Side-chain changes in a minibinder against a GGDEF domain-containing protein

The target is a GGDEF domain-containing protein from an Actinomycetes bacterium.

Target sequence: MRFEHDGLHDQLTRLAAPPNYYEILRREIALTKRNPTELTAIRIILKSNLPLYEATLISFADLITNSFRYEDAKARLGEYEFGILIRGDLELAEQLSSRLVSRWTIDGTPESTISYSSAKYSEGESAIGFINRLDDQVLTQSDF

Starting sequence of the 64-residue binder: MKKRLLQQVLDSFREEGPGNHEEWLRREKERKEAELENGEIDRDDYIRYMNKVHFVLMVAKAAQ

The predicted pose of the binder on its target:
């Protein structure tokens, strides 16, 4: 399984690469200091007991693209890890994540499941602190 | 129990101190490549760690 990128986009999925994602994160945090804009990050893990094919990852990335808004940041952060940034609260993040899960249950592979977590940016929080807090969140698993 | 990945990276960065950030990056990469080659970590562990290294470096450069 290959995870390769040019610093802007992931080669396999064409989602944002990690450097691009973290730069977008920094810009979004800066914008919240000038405007009362809500910012929420979503961490998504695609789990499987069996090796996932590249075609499956491409299909999942396409579903991510179609399940979040154009303006939402959508990135591949590891072989099976994805990151989303939305301008909205935790309720919106949960709604969008649940919709992703529902669509993958229909269109995805039966051996794979989605786990996700969300954190809403807190005023004054550093970018590192925010992502550290997100990484500490308990994942919601999509198993039936 | 286990430190979160970002906290591990941050602790390493702070132990390096105010020095050559490029040298820190090179050392972290070499160390993690060795761990990958000897089976201590898998490829996903390597990728996730190095992404956090670059994230910390990006924040440090922006702070000036």
């Amino acid at each position: 399984m290959r995870f390769e990128h040019d610093g802007l986009h992931d080669q396999l999925t064409r989602l944002a690469a990690p450097p691009n994602y973290y730069e977008i994160l920094r810009r979004e945090i800066a914008l919240t200091k000038r405007n009362p804009t809500e910012l929420t990050a979503i961490r998504i893990i695609l789990k499987s007991n069996l090796p996932l094919y590249e075609a499956t990852l491409i299909s999942f990335a396409d579903l991510i693209t179609n399940s979040f808004r154009y303006e939402d940041a959508k990135a591949r952060l590891g072989e099976y890890e994805f990151g989303i940034l939305i301008r909205g609260d935790l309720e919106l993040a949960e709604q969008l994540s649940s919709r992703l899960v529902s669509r993958w249950t229909i269109d995805g592979t039966p051996e794979s499941t989605i786990s996700y977590s969300s954190a809403k940016y807190s005023e004054g929080e550093s970018a590192i602190g925010f992502i550290n807090r997100l990484d500490d969140q308990v994942l919601t698993q999509s198993d039936f | 129990m286990k430190k979160r990945l970002l906290q591990q990276v941050l602790d390493s960065f702070r132990e390096e101190g105010p020095g050559n950030h490029e040298e820190w990056l090179r050392r972290e990469k070499e160390r993690k490549e060795a761990e990958l080659e000897n089976g201590e970590i898998d490829r996903d562990d390597y990728i996730r760690y190095m992404n956090k290294v670059h994230f910390v470096l990006m924040v440090a450069k922006a702070a000036q």

Every structure and effect described here is predicted, and none has been measured.

Trial 1 makes the change V59->L in helix 3 of the binder. The starting design cannot be placed reliably on the target, so V59 has no contacts to describe. Taken on its own, V59->L is predicted to favor binding. The binder now takes up a defined position, with L59 against target I128. Leucine reaches farther than valine, which may let it meet this hydrophobic side chain. The variant becomes the template, the best design so far, on which further changes are made.

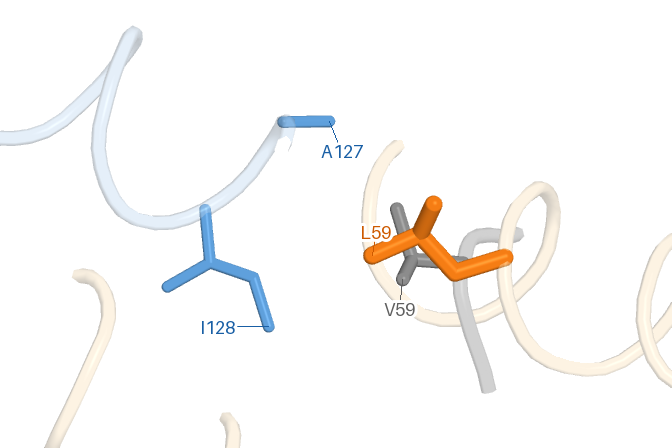
V59->L near target A127 and I128, with the old side chain in gray, the new one in orange and target residues in blue. These views use one predicted model apiece and draw its polar contacts as dashes; the text follows the consensus of the predictions, so the two can differ.

Trial 2 makes M58->W at the neighboring binder position, where methionine lies against target Y22 and R26. The predicted effect on binding is strongly detrimental. No dependable complex emerges, possibly because the rigid indole cannot fit where a flexible methionine does. The template keeps M58.

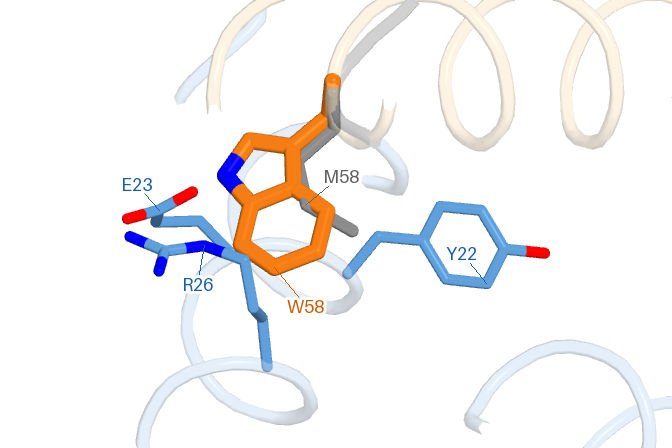
M58->W, overlaid on the template's pose, with target Y22, E23 and R26.

Trial 3 makes M58->I, replacing the same methionine beside target Y22 and R26. Adding this change to the binder is expected to make binding much tighter. I58 keeps both partners and adds target P19 and E23, while binder L59 gains target R26. A compact, branched hydrophobic side chain seems to fit well between these turns of the target helix. I58 is carried forward.

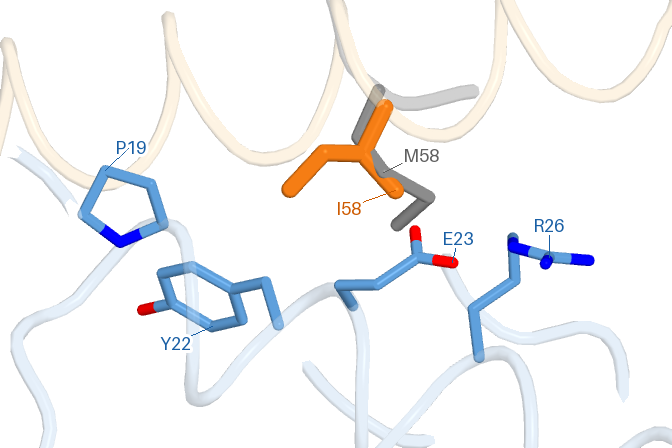
M58->I with target P19, Y22, E23 and R26.

Trial 4 makes R4->N in the loop near the binder's N terminus. The arginine rests against target N132 and forms a salt bridge with target D136. By itself, R4->N is predicted to disfavor binding. N4 hydrogen-bonds to target N132, which binder L6 now also touches, but the salt bridge is gone. On this template, the new contacts apparently fall short of arginine's combination of packing and charge. R4 stays.

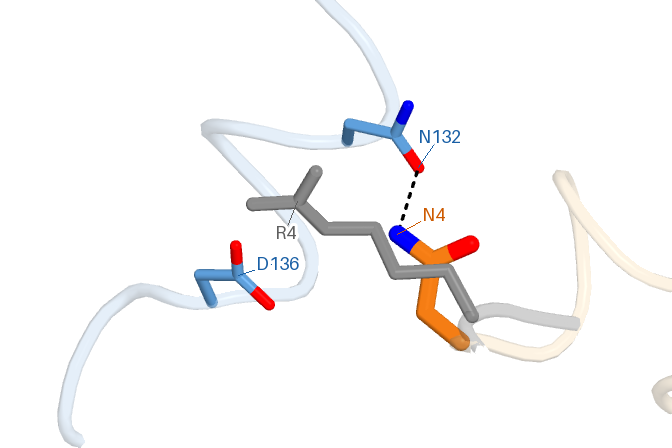
R4->N with target N132 and D136.

Trial 5 makes R4->I, again replacing the arginine that spans target N132 and D136. The computed effect on binding is strongly detrimental. I4 only grazes target N132, although binder L6 picks up that residue. Isoleucine offers neither charge nor a side-chain hydrogen bond, and probably suits this polar patch poorly. The template is unchanged.

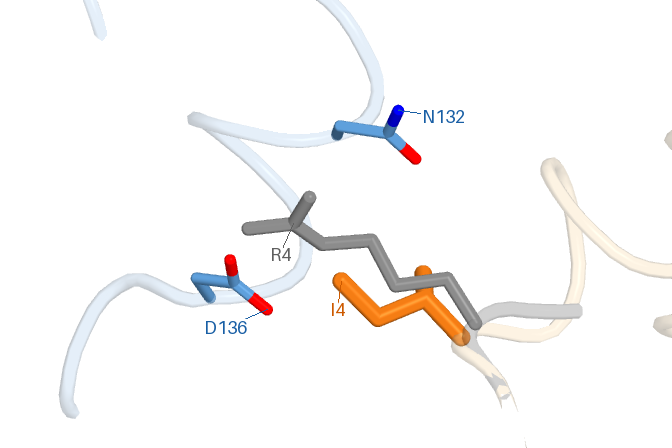
R4->I with target N132 and D136.

Trial 6 makes L59->Y in helix 3, where leucine contacts target R26, A127 and I128. Adding it is expected to make binding much weaker. The variant has no trustworthy placement on the target. Position 59 sits where two target helices meet, a space that likely accepts leucine but not a larger ring with a polar tip. L59 is retained.

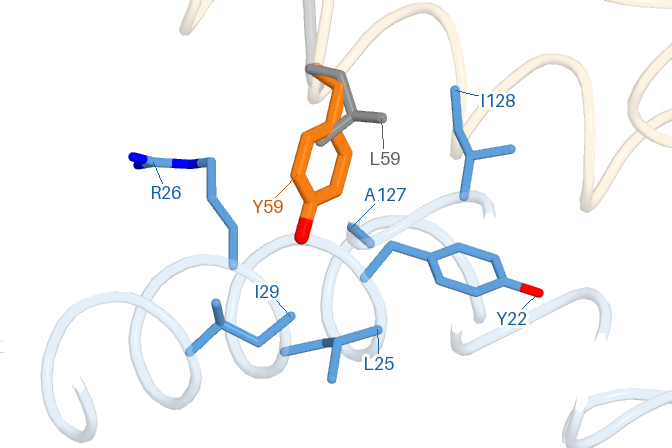
L59->Y with target Y22, L25, R26, I29, A127 and I128.

Trial 7 makes I58->H, replacing the isoleucine nestled among target P19, Y22, E23 and R26. Taken alone, the change is predicted to disfavor binding strongly. The binder no longer settles into a convincing position. Histidine, like tryptophan, puts a flat ring with polar nitrogen here, which suggests that the site prefers aliphatic side chains. I58 remains.

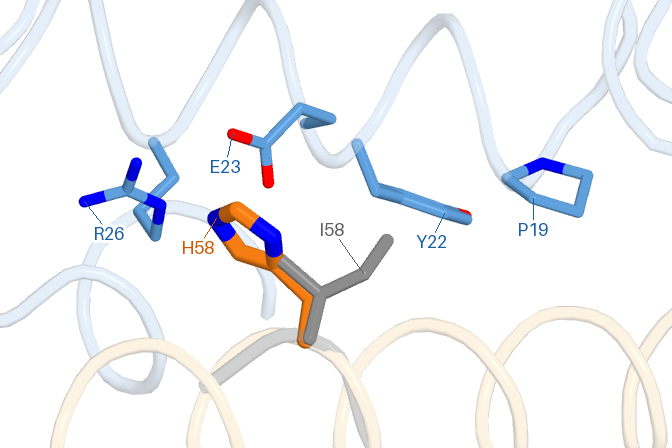
I58->H, overlaid on the template's pose, with target P19, Y22, E23 and R26.

Trial 8 makes L6->W in binder helix 1, where leucine meets target I128 and I131. The modelled effect on binding is highly unfavorable. W6 touches target I128 and N132 and hydrogen-bonds to the latter, but no longer reaches I131. Binder R4 also loses its packing against target N132, and binder L10 loses target I128. The bulky ring seems to win its own contacts at the expense of its neighbors, and it is not kept.

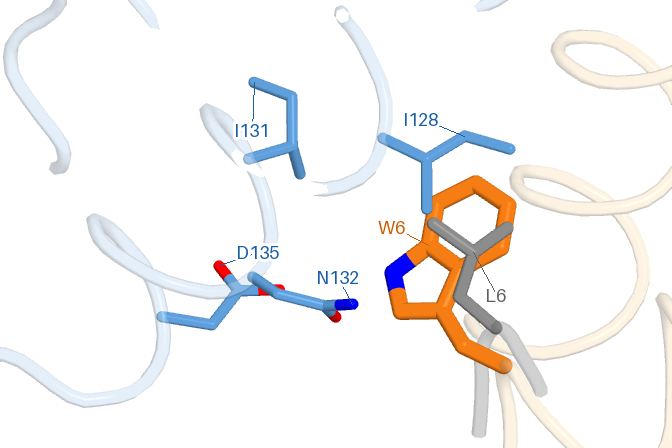
L6->W with target I128, I131, N132 and D135.

Trial 9 makes K52->Y in helix 3. The lysine lies along target I131 and forms a salt bridge with target D135. Adding K52->Y is expected to make binding tighter. Y52 hydrogen-bonds to target D135, and binder R48 gains a salt bridge with target E81. Meanwhile, binder R4 and L6 lose their packing against target N132 and I131, respectively. Tyrosine may help by satisfying the aspartate with a less flexible side chain, though the shifts elsewhere could also contribute. Y52 joins the template.

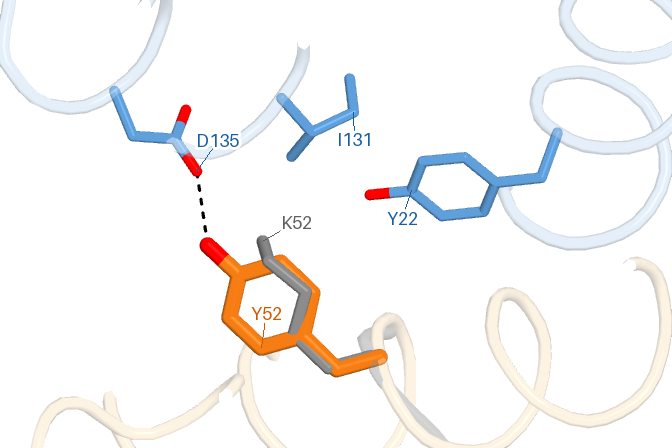
K52->Y with target Y22, I131 and D135.

Trial 10 makes R43->L in binder helix 3, where arginine both leans on and pairs its charge with E79 in a target loop. Taken on its own, the change is predicted to disfavor binding. L43 still touches target E79 but cannot form the salt bridge, so the positive charge is the likely source of arginine's advantage. The binder keeps R43.

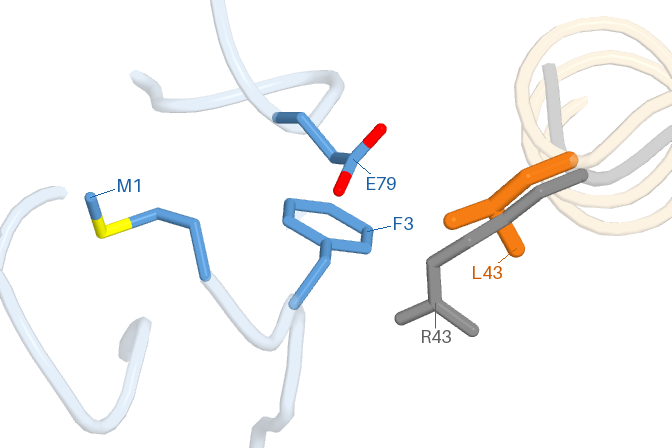
R43->L with target M1, F3 and E79.

Trial 11 makes V56->S in helix 3, where valine has only a glancing contact with target I128. The predicted effect on binding is strongly detrimental. S56 brushes the same residue, binder L6 gains target N132, and binder R48 gains a salt bridge with target D135. These contacts do not explain the loss. One possibility is that valine supports the binder's own hydrophobic packing, which serine would do poorly. V56 stays.

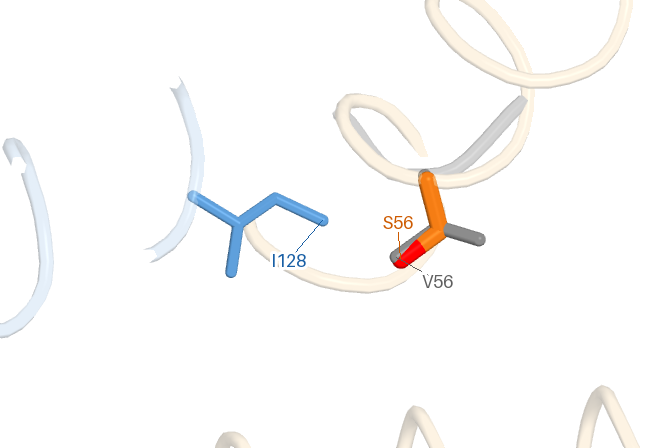
V56->S with target I128.

Trial 12 makes R4->S. In the current template, this arginine retains its salt bridge with target D136 but no longer lies against target N132. Adding R4->S is expected to leave binding about the same. S4 makes no lasting contact, while binder L6 gains target N132. The salt bridge without the accompanying packing may be worth little, or the new L6 contact may offset its loss. The template retains R4.

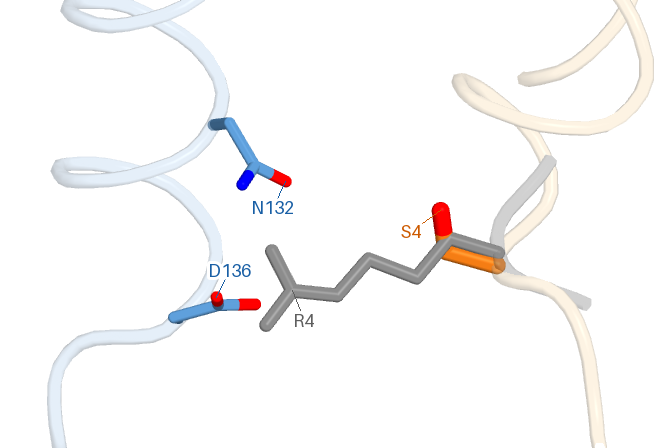
R4->S with target N132 and D136.

Trial 13 makes I47->Y in helix 3, where isoleucine sits against target F3. In isolation, the change is predicted to disfavor binding. Y47 keeps that contact, hydrogen-bonds to the backbone of target F3 and reaches target E79, but binder R43 loses its packing against E79. The larger ring may be displacing a more useful interaction. I47 is kept.

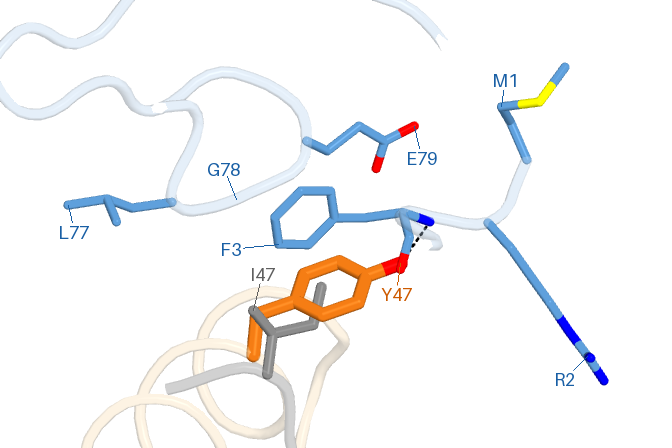
I47->Y with target residues including F3, L77, G78 and E79.

Trial 14 makes L6->A in helix 1, where leucine now contacts only target I128. The computed effect on binding is favorable. A6 touches both target I128 and I131. Binder K2 gains packing against target D136, binder R4 regains target N132, and binder Q7 forms a backbone hydrogen bond with N132, although binder H54 loses target P19. Read alongside the tryptophan result, this suggests that a small side chain lets the whole N-terminal segment sit closer to the target. A6 enters the template.

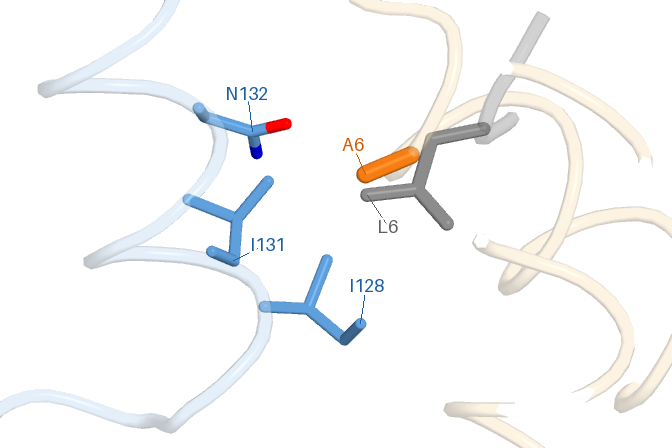
L6->A with target I128, I131 and N132.

Trial 15 makes N20->D at a binder loop position with no persistent target contact. Adding it is expected to make no real difference to binding. D20 also stays clear of the target, so its charge is probably too distant to matter. The change is not carried forward.

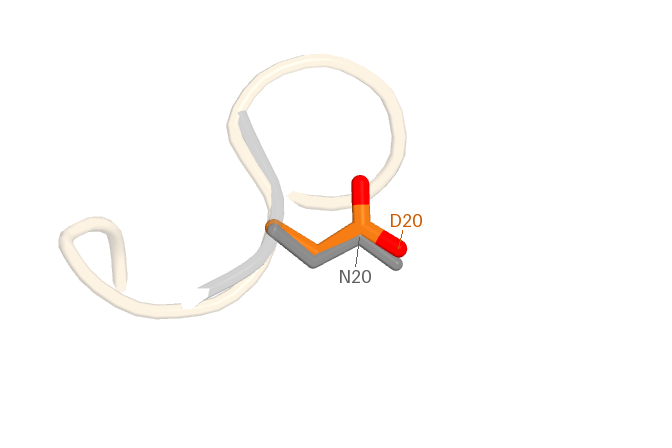
N20->D, with no target residue near enough to be drawn.

Trial 16 makes L57->I in helix 3, at a leucine that does not steadily engage the target. Taken on its own, the change is predicted to be roughly binding-neutral. I57 finds no partner either. Successive residues in a helix point about 100 degrees apart, which likely explains why position 57 tolerates this swap beside the sensitive position 58. L57 remains.

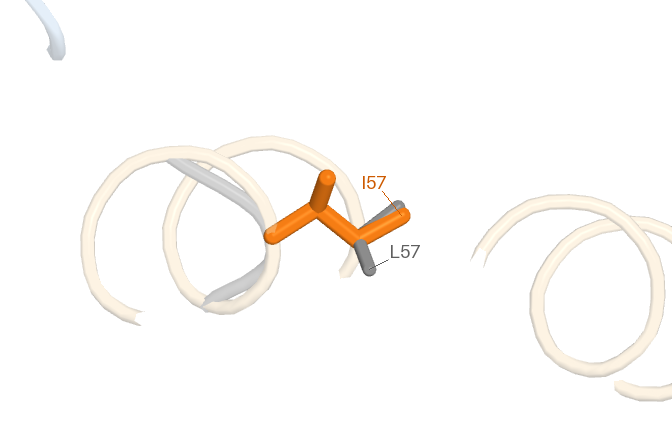
L57->I, with no target residue within drawing distance.

Trial 17 makes K29->E in binder helix 2, where lysine has no regular contact with the target. The modelled effect on binding is about neutral. E29 likewise lies away from the interface, presumably why even a charge reversal is tolerated. The template keeps K29.

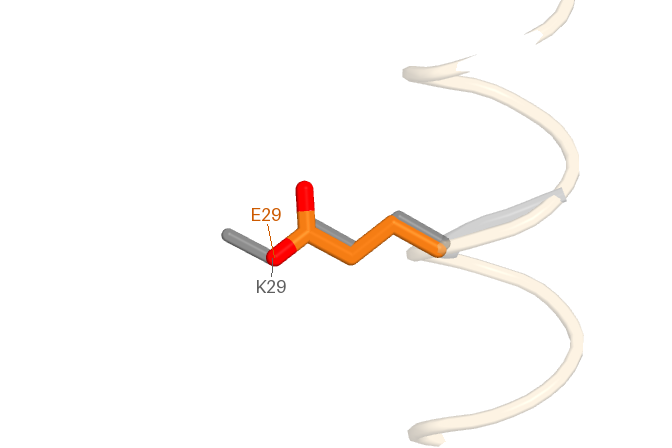
K29->E, with no target residue close enough to appear.

Trial 18 makes R4->T. With A6 in place, the arginine once more lies against target N132 as well as pairing with target D136. Adding R4->T is expected to make binding much weaker. T4 scarcely reaches target N132, binder K2 loses its packing against target D136, and binder A6 loses target I128 and I131. In helix 3, binder N51 gains target Y22 and binder H54 gains target P19, suggesting that the binder tilts as its N terminus lifts away. Across the substitutions at position 4, arginine seems to matter when it engages both target residues, although side chain and template vary together in this comparison. R4 stays.

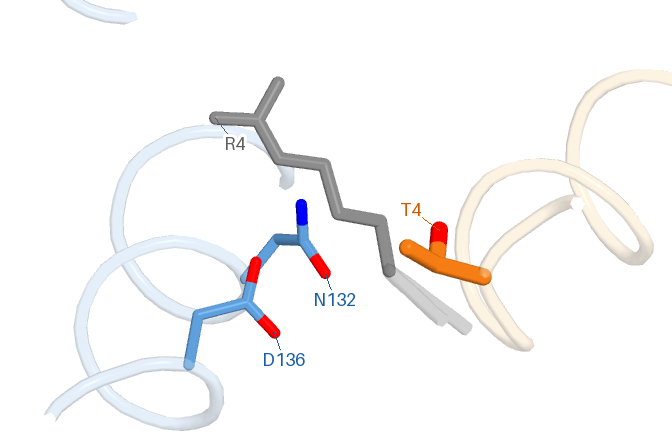
R4->T with target N132 and D136.

The best design overall is the template from trial 14, which carries L6->A + K52->Y + M58->I + V59->L. It has a confidently modelled interface and is predicted to bind far better than the starting design.

Final sequence: MKKRLAQQVLDSFREEGPGNHEEWLRREKERKEAELENGEIDRDDYIRYMNYVHFVLILAKAAQ

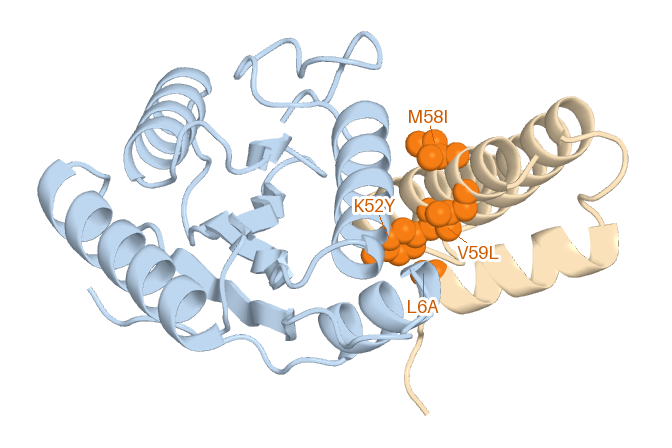
The whole final complex, with the target in pale blue, the binder in pale orange and the side chains that differ from the start as orange spheres.

Against this target, the predictions favor a hydrophobic face on binder helix 3 laid across the target helices bearing Y22 and I128. Isoleucine suits binder position 58 and leucine suits 59. Binder F55, whose role no trial tests, contacts target Y22, L25, A127, I128 and I131, and binder V56 is favored over serine despite its slight contact. In binder helix 1, a small residue at position 6 appears to let its neighbors approach, with Q7 meeting target N132 and L10 meeting target I128.

Around this center, the predictions favor polar partners for the target's acidic residues: binder Y52 for target D135, binder R43 for target E79, and binder K2 and R4 for target D136, with R4 also lying along target N132. They disfavor the aromatic rings tried at binder positions 6, 47, 58 and 59, beta-branched residues at 4, and loss of the charge at 43. The changes at binder positions 20, 29 and 57 offer no predicted gain, and a new hydrogen bond is a poor trade when the side chain making it costs its neighbors more useful contacts.